Sensory transduction regulator: reading a designed three-helix binder one mutation at a time

The target is the sensory transduction regulator from Candidatus Fimimonas, and the sequence shown may be one domain of it. Every structure and every outcome discussed here is a computer prediction; nothing has been measured.

Target sequence: MGKIFDRNMVIANDAQKVYSTLCTQLDNMKWKYSRNDETRTINTTAVGKDLTVNLRFYVNEQRKLFYVKSPLPFIVPEATRDVVGKALHIANFSMLNGCFEYNVDTGYVGFKLLMPIEGCEVSLAACKYMILLTCQMADKFNDKLLAVAKELMTLQQFKDFVQKA
Starting design: EYRFIDKEEIRAKYDKAVAQIKDPENRRIFEAAFNFFIGDDEEIFLDEDEDNFLDNPEVFRAMREFFGYKGL

A model of the two together, with the target as the first chain:
């Protein structure tokens, strides 16, 4: 078992400690993942109720950030990018944490959630929160955003979905 | 609930999806999309002929088979 870190110590700005805690949380959940220890990046895939969700974790020491990105598996066609942009504003306004990022030039949509690590202790529970919220938000919104992108759902119908949920 | 899927299950879902694709060019497009959304290589791009797959019924059906979109 190796030595357990003292929970009363503040270990500021230690990207390696955050990365190790993330790996420990994934191990506790019995989730396998690919990892790059040089860049401190993790790739893992989960199945939700509606969507197969890819999660990409980054622990960036220079920027003092721990974040996850999950691409939605579609590219918004140019013809509907403006209306999807409005749908994304509606979705983002309904969120307390995390956001959808949108490249209006390419049609890429992804969910992003980050936390600063400078002066912070990142717990196993915080890592679990990052994993599960990302899955939940990708799973909740993917089919509705795709429906708007394909003109199968109007912006008002999307707004009604967000308010009802 | 959310559960991890391993490389064997990913491969099985991929094979099932790609088996529905008859056109070799559409198989290439689906593979490019899969590598972009699932793969580990952060430098992968979608070309212009690869980023309009929502208007390609054969590729879109394969994407639904692999990724779900059950509410759509």

The starting design is a 72-residue minibinder with three helices joined by loops. In the model, its first loop runs beside a target strand, where backbone hydrogen bonds link binder Arg3 to target Val47 and binder Ile5 to target Thr45. Binder Tyr2 sits nearby, on target Gly48, Cys135, Gln136 and Asp139. From helix 2, Phe37 covers a greasy stretch of the target, Pro71 to Ile75. Helix 3 and the tail add Phe60, Phe67, Tyr69 and Leu72, which reach target residues such as Thr52, Pro73 and Leu146. Each mutant below is built on the current lead and replaces it only if it ranks higher.

The first mutant carries Y2W in the first loop and E42D in the loop after helix 2. It outperforms the starting design in silico and becomes the current lead. Trp2 keeps target Gly48, Cys135 and Asp139, gives up Gln136, and adds Trp31, Ala46, Val47 and Val53. Glu42 makes only marginal contact, whereas Asp42 forms a salt bridge with target Arg56 and a hydrogen bond to target Tyr58. Opposite charges suit each other at position 42, but the two mutations come together, so neither earns the credit alone.

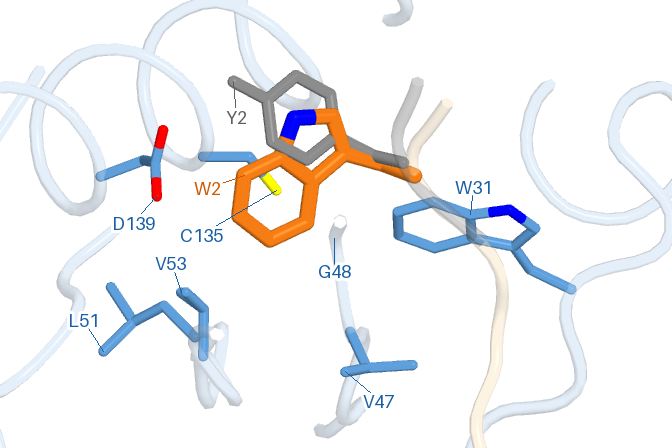
Close-up of Y2W near target Trp31, Val47, Gly48, Leu51, Val53, Cys135 and Asp139, with the old side chain gray, the new one orange and the target's residues blue. Each close-up shows one of several predicted models, with close polar atoms joined by dashes; the text follows the consensus of the predictions, so the two can differ.

The next mutant combines I5Q in the first loop, L54F in the loop before helix 3, and F60N and F67H in helix 3. It ranks far lower. In the current lead, Ile5 lies on target Thr45 and Ala46, Leu54 on Phe74, Pro77 and Leu146, Phe60 on Leu146 and Lys150, and Phe67 on Thr52 and Pro73. In the mutant, the model cannot place any of the four new residues reliably. Three of the changes put polar side chains where greasy ones sat, a likely cost, though the mutations cannot be separated.

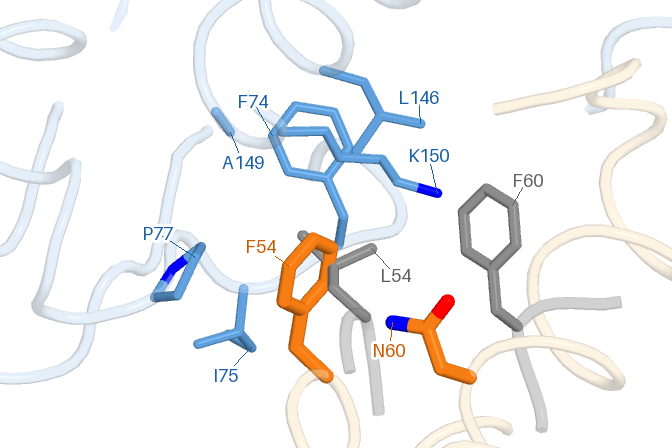
Close-up of L54F and F60N near target Phe74, Ile75, Pro77, Leu146, Ala149 and Lys150.

L54S is tested alone. The modelled interface deteriorates. Ser54 keeps the backbone hydrogen bond to target Lys150 and gains a side-chain hydrogen bond to the backbone of Ile75, but leucine's contacts with Phe74, Pro77 and Leu146 disappear. The probable reason is that serine is too small and too polar to replace that greasy contact.

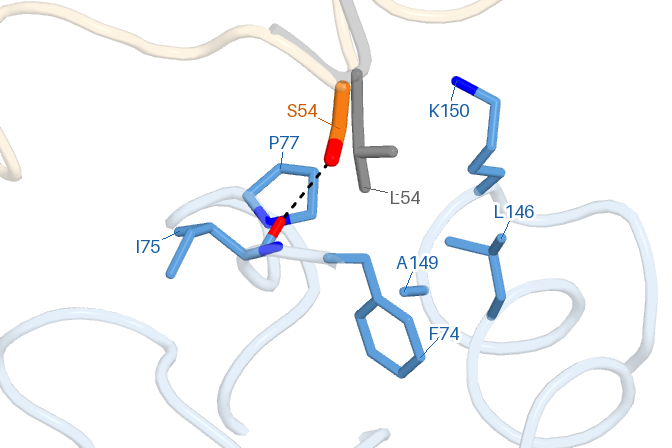
Close-up of L54S near target Phe74, Ile75, Pro77, Leu146, Ala149 and Lys150.

Another mutant joins E1S at the start of the chain, F37M in helix 2, G39R just after it, and L72P at the tail. Its predicted effect is strongly negative. Met37 loses target Pro71 and Leu72, Arg39 loses the backbone hydrogen bond to Asn43, and Pro72 makes little of leucine's contact with Leu146 and Ala147. Ser1 stays as marginal as Glu1. The salt bridge between binder Asp42 and target Arg56 also goes, perhaps because Arg39 brings a second positive charge nearby. The blame remains shared.

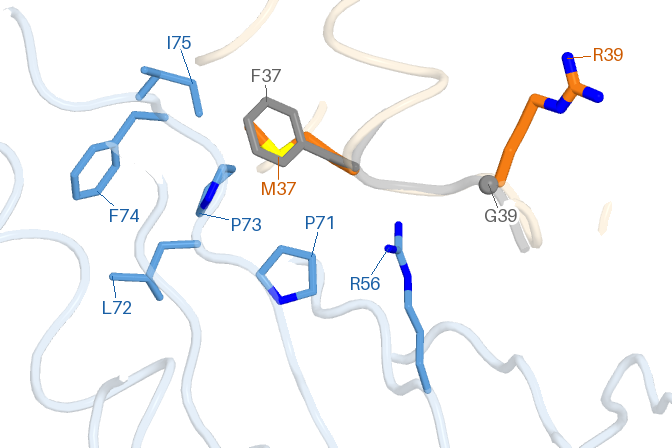
Close-up of F37M and G39R near target Arg56, Pro71, Leu72, Pro73, Phe74 and Ile75.

F67M in helix 3 and Y69F in the tail loop are tried as a pair. This is a large predicted loss. In the current lead, Phe67 packs against target Thr52 and Pro73, while Tyr69 touches Pro73 and Leu146 and hydrogen-bonds through its side chain to the backbone of Pro73. Neither replacement settles into a dependable position. Phenylalanine lacks tyrosine's hydroxyl and cannot make that side-chain bond, which may contribute.

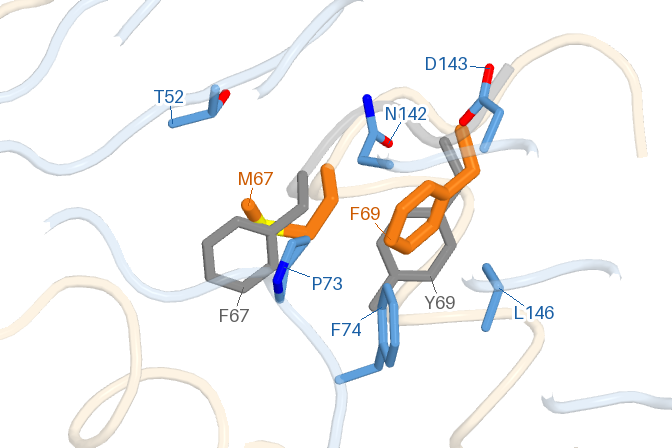
Close-up of Y69F and F67M near target Thr52, Pro73, Phe74, Asn142, Asp143 and Leu146.

Now F4Y in the first loop, F37Y in helix 2, L46H in the following loop and K70P in the tail are combined. The mutant ranks far below the current lead. Tyr4 keeps target Trp31 and Lys32, so its contacts show no problem. Tyr37 loses Phe74, Ile75 and the backbone hydrogen bond to Arg56; His46 loses Ile75. Pro70 still touches Asp50 but loses the backbone hydrogen bond to Asp143, as expected of proline, which has no backbone N-H to offer. Which loss matters most is unresolved.

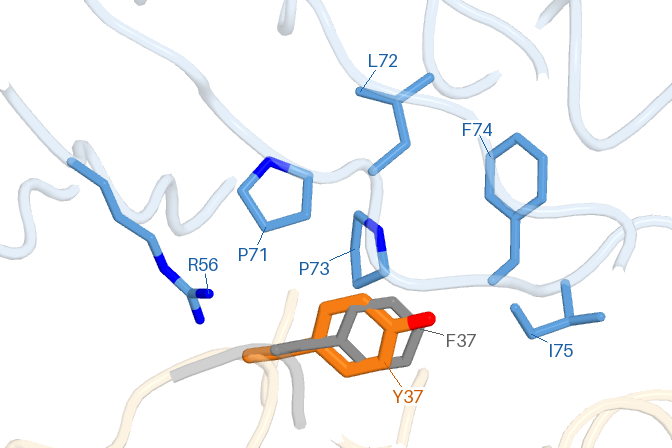
Close-up of F37Y near target Arg56, Pro71, Leu72, Pro73, Phe74 and Ile75.

F37Y returns in a different set, with D40E and L46M in the loop after helix 2 and G68D near the end of helix 3. Again the modelled interface deteriorates badly. Tyr37 now hydrogen-bonds to the backbone of target Phe74, yet loses Ile75 and the backbone bond to Arg56. Glu40 drops the hydrogen bonds to Ser34 and Asn43, and Met46 no longer holds Ile75. Asp68 lies near target Asp50, where like charges may repel. Asp42 also loses Arg56 and Tyr58, so several causes are possible.

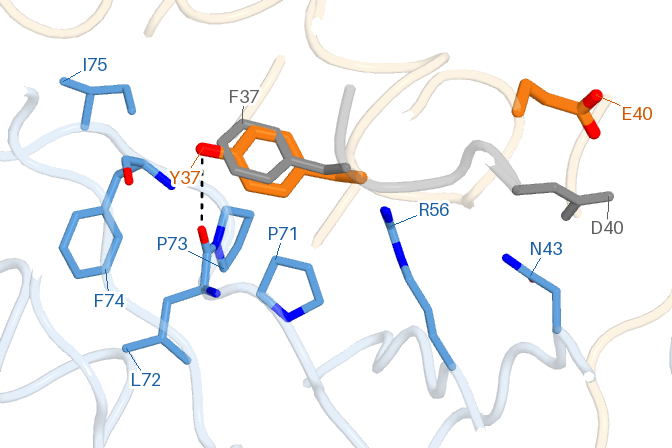
Close-up of F37Y and D40E near target Asn43, Arg56, Pro71, Leu72, Pro73, Phe74 and Ile75.

The following mutant takes positions 2 and 42 back to their starting residues, W2Y and D42E, and adds F36Y in helix 2 and E43G in the next loop. It underperforms in silico, by a plain margin rather than a huge one. Tyr2 returns to Gly48, Cys135, Gln136 and Asp139, now with a hydrogen bond to Asp139, but leaves Trp31, Ala46, Val47 and Val53. Glu42 loses the salt bridge to Arg56. Tyr36 exchanges target Tyr108 for Ile75, and position 43 touches nothing steadily before or after. The result is consistent with the first mutant's gain, without dividing it.

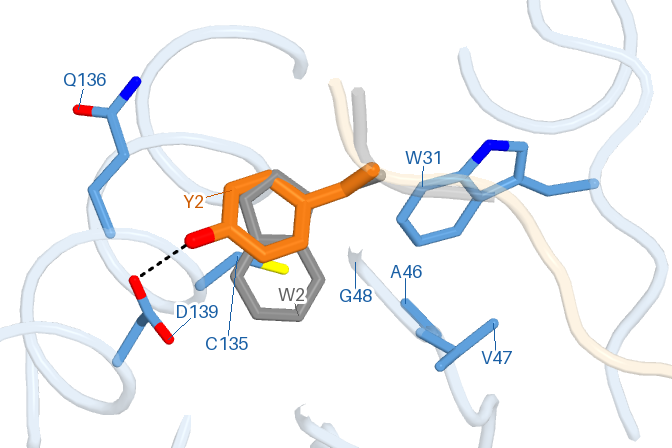
Close-up of W2Y near target Trp31, Ala46, Val47, Gly48, Cys135, Gln136 and Asp139.

Here F37W and G39A, in and just after helix 2, meet F53W in the loop before helix 3 and K70F in the tail. The mutant ranks far lower. Trp37 keeps Pro73 but otherwise moves to Thr45, Thr52, Val53 and Asn54, leaving Pro71, Leu72, Phe74 and Ile75. Ala39 loses the backbone bond to Asn43, Trp53 loses Ile75, and Phe70 loses Asp50. Tryptophan's greater bulk may be what displaces it at position 37, although the other three changes cloud the verdict.

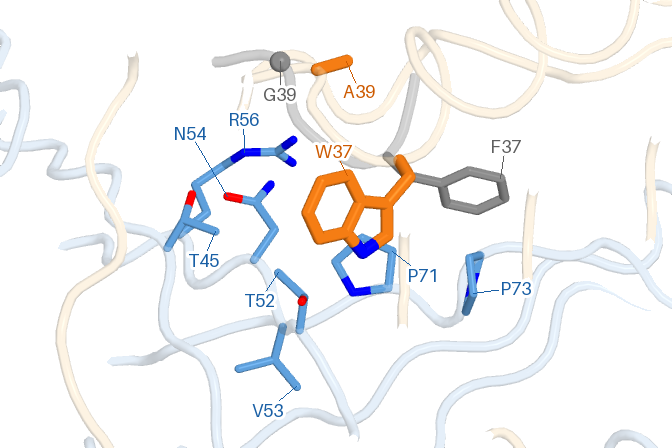
Close-up of F37W and G39A near target Thr45, Thr52, Asn54, Val53, Arg56, Pro71 and Pro73.

I38H, in helix 2, is a single mutation. The predicted loss is large. On paper His38 looks busier than isoleucine: it keeps the backbone hydrogen bond to target Asn54 and adds a side-chain hydrogen bond and packing at Thr45. Backbone bonds from Phe37 to Arg56 and from Lys70 to Asp143 vanish, but the contacts do not really explain so large a drop.

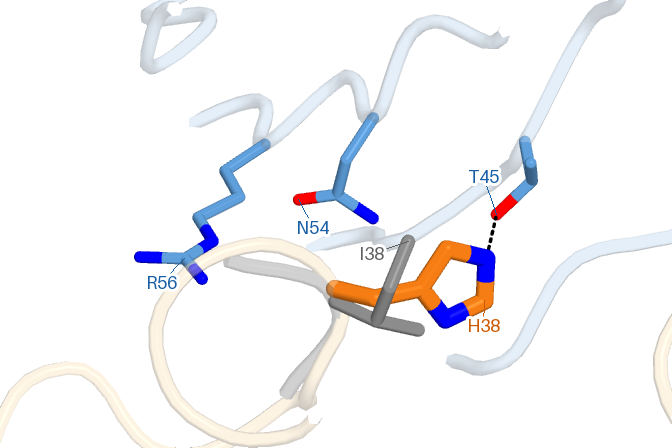
Close-up of I38H near target Thr45, Asn54 and Arg56.

F4N, also alone, changes the first loop. This mutant ranks higher and becomes the current lead. Phe4 lies on target Trp31 and Lys32; Asn4 keeps both and adds side-chain hydrogen bonds to the backbones of Lys32 and Thr45 and to Thr44. A small polar side chain probably suits this strand edge because it can use polar groups that phenylalanine ignores. Trp2 lets go of Trp31, a loss the mutant evidently tolerates.

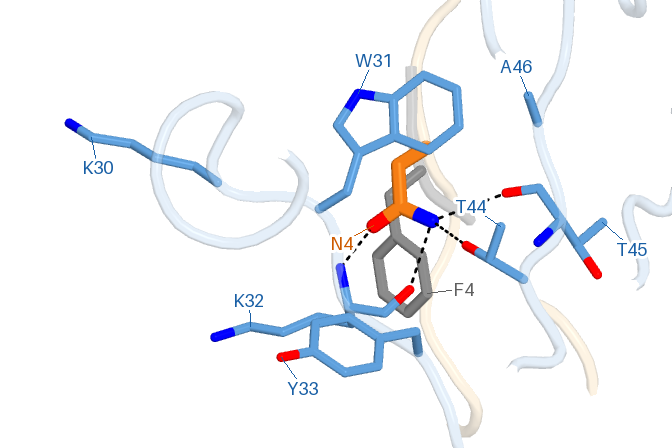
Close-up of F4N near target Lys30, Trp31, Lys32, Tyr33, Thr44, Thr45 and Ala46.

F37M now stands by itself on this lead. The predicted effect is negative. Met37 holds Leu72, Pro73, Phe74 and Ile75 but loses Pro71 and the backbone hydrogen bond to Arg56, and Lys70 loses its contacts with Asp50 and Asp139. Methionine is greasy but not aromatic, so it may cover this patch less well than phenylalanine.

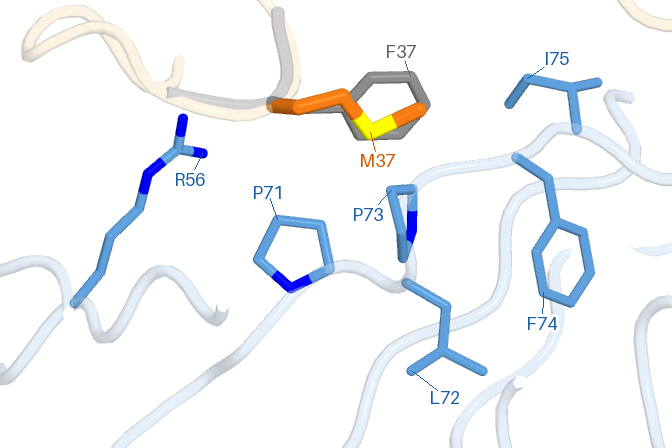
Close-up of F37M near target Arg56, Pro71, Leu72, Pro73, Phe74 and Ile75.

Two neighbors in the first loop change together: R3I and N4Q. The pair ranks lower. Ile3 retains the backbone pairing with target Val47. Gln4 still touches Trp31 and Lys32 and bonds to the backbone of Lys32, but loses the bonds to Thr44 and Thr45. Glutamine has the same amide group on a longer chain, and that extra length may be the trouble, if R3I is not to blame.

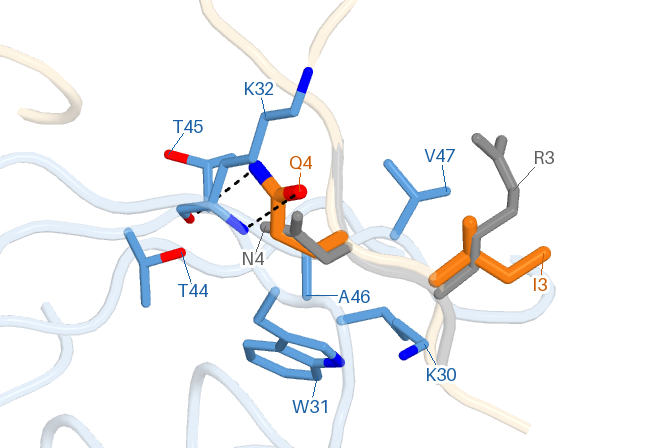
Close-up of N4Q and R3I near target Lys30, Trp31, Lys32, Thr44, Thr45, Ala46 and Val47.

Four scattered mutations follow: E1D and D6T in the first loop, I38L in helix 2 and F60H in helix 3. In silico, the combination underperforms the current lead. Asp1 remains marginal, and Thr6 loses most of its contact with target Lys32. Leu38 gains Thr45 but loses the backbone bond to Asn43, while His60 no longer reaches Leu146 or Lys150. Swapping a greasy ring for a more polar one is a plausible cost at position 60, but not an isolated one.

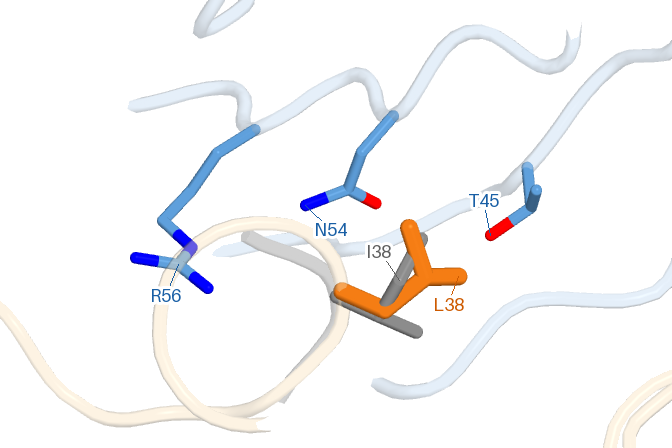
Close-up of I38L near target Thr45, Asn54 and Arg56.

N4R tests position 4 alone. The modelled interface deteriorates sharply. Arg4 still rests on Trp31 and Lys32, but every hydrogen bond made by Asn4 is gone. Placing a positive charge beside target Lys32 is a likely further penalty.

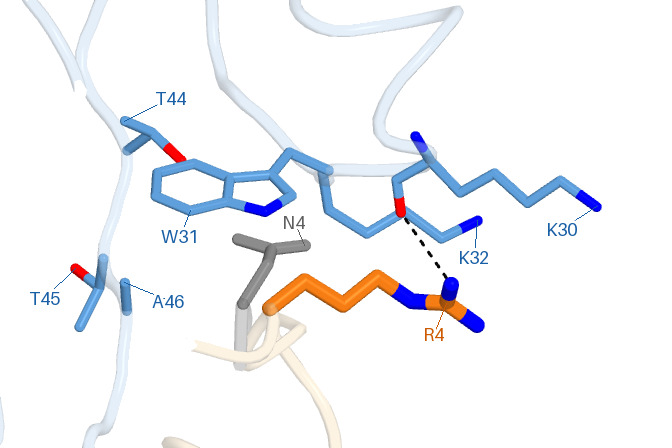
Close-up of N4R near target Lys30, Trp31, Lys32, Thr44, Thr45 and Ala46.

The next set is W2F in the first loop, D40E after helix 2, D51K before helix 3 and L72V at the tail. A predicted gain makes this mutant the current lead. Phe2 gives up Ala46 and Val47 but regains Gln136 beside Gly48, Cys135 and Asp139. Val72 trades Ala147 and Leu152 for Asp143 and Lys150, keeping Leu146. Glu40 loses its hydrogen bonds to Ser34 and Asn43, and Lys51 barely reaches Ile75. Elsewhere Ile44, Asn52 and Met63 gain contacts, while Phe37 and Gly39 lose backbone bonds to Arg56. The contacts point both ways, and no single mutation can claim the gain.

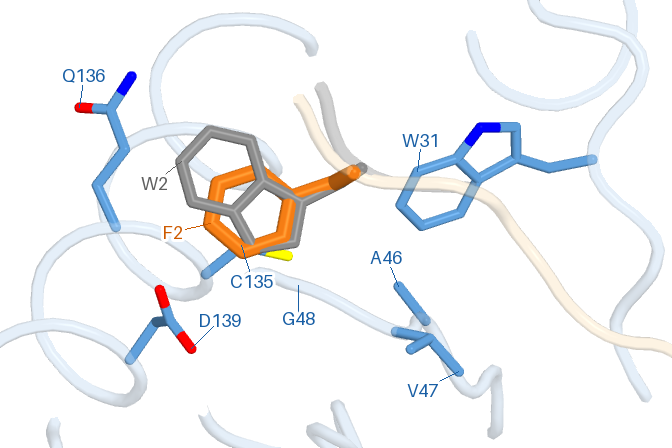
Close-up of W2F near target Trp31, Ala46, Val47, Gly48, Cys135, Gln136 and Asp139.

Finally, N4W, I5L and D6Y in the first loop join F37M in helix 2. The mutant ranks far lower. Trp4 keeps Trp31, Lys32 and the bond to the backbone of Lys32, but loses those to Thr44 and Thr45. Leu5 matches isoleucine's contacts, Tyr6 loses Lys32, and Met37 loses Pro71 and Leu72. Removing an acid beside a lysine probably does not help, but the drop belongs to the whole set.

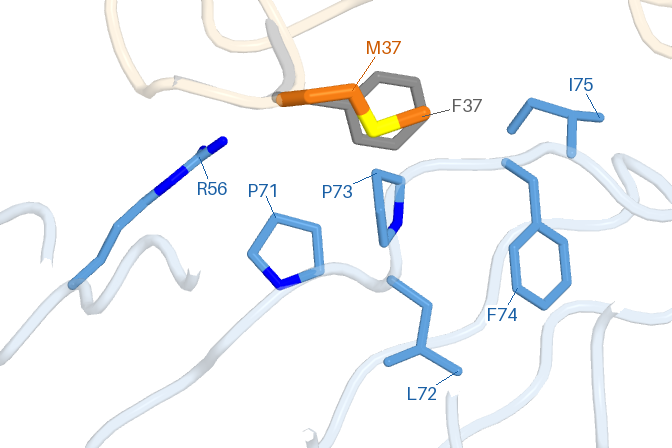
Close-up of F37M near target Arg56, Pro71, Leu72, Pro73, Phe74 and Ile75.

The overall best is therefore the mutant with W2F, D40E, D51K and L72V, which also carries E42D and F4N from earlier leads. It ranks far above the starting design.

Best design: EFRNIDKEEIRAKYDKAVAQIKDPENRRIFEAAFNFFIGEDDEIFLDEDEKNFLDNPEVFRAMREFFGYKGV

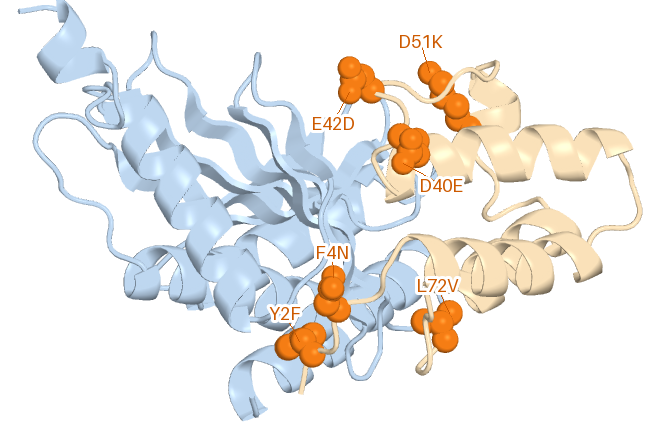
The whole final complex, with the target pale blue, the binder pale orange and the side chains that differ from the start shown as orange spheres.

What does this target want from a binder? The predictions favor a first loop that pairs with the strand around target Thr45 and Val47. Position 4 gives the clearest lesson: asparagine beats phenylalanine and arginine in single tests, while glutamine and tryptophan lose in company. Position 2 favors an aromatic residue, but phenylalanine and tryptophan are never compared alone. On helix 2, keep phenylalanine at 37, since methionine loses alone and tyrosine and tryptophan fail in sets, and keep isoleucine at 38, where histidine is costly. Leucine at 54 should stay greasy, and serine there is a poor exchange. Phe60, Phe67 and Tyr69 look worth keeping, though their replacements were tested only in groups. Position 72 accepts valine within a successful set. Avoid polar side chains against the greasy surface around Pro73 and Leu146, and avoid positive charge beside Lys32. Finally, do not simply count bonds: the best model gives up those of Asp40, and the salt bridge from Asp42 to Arg56 is no longer among its contacts.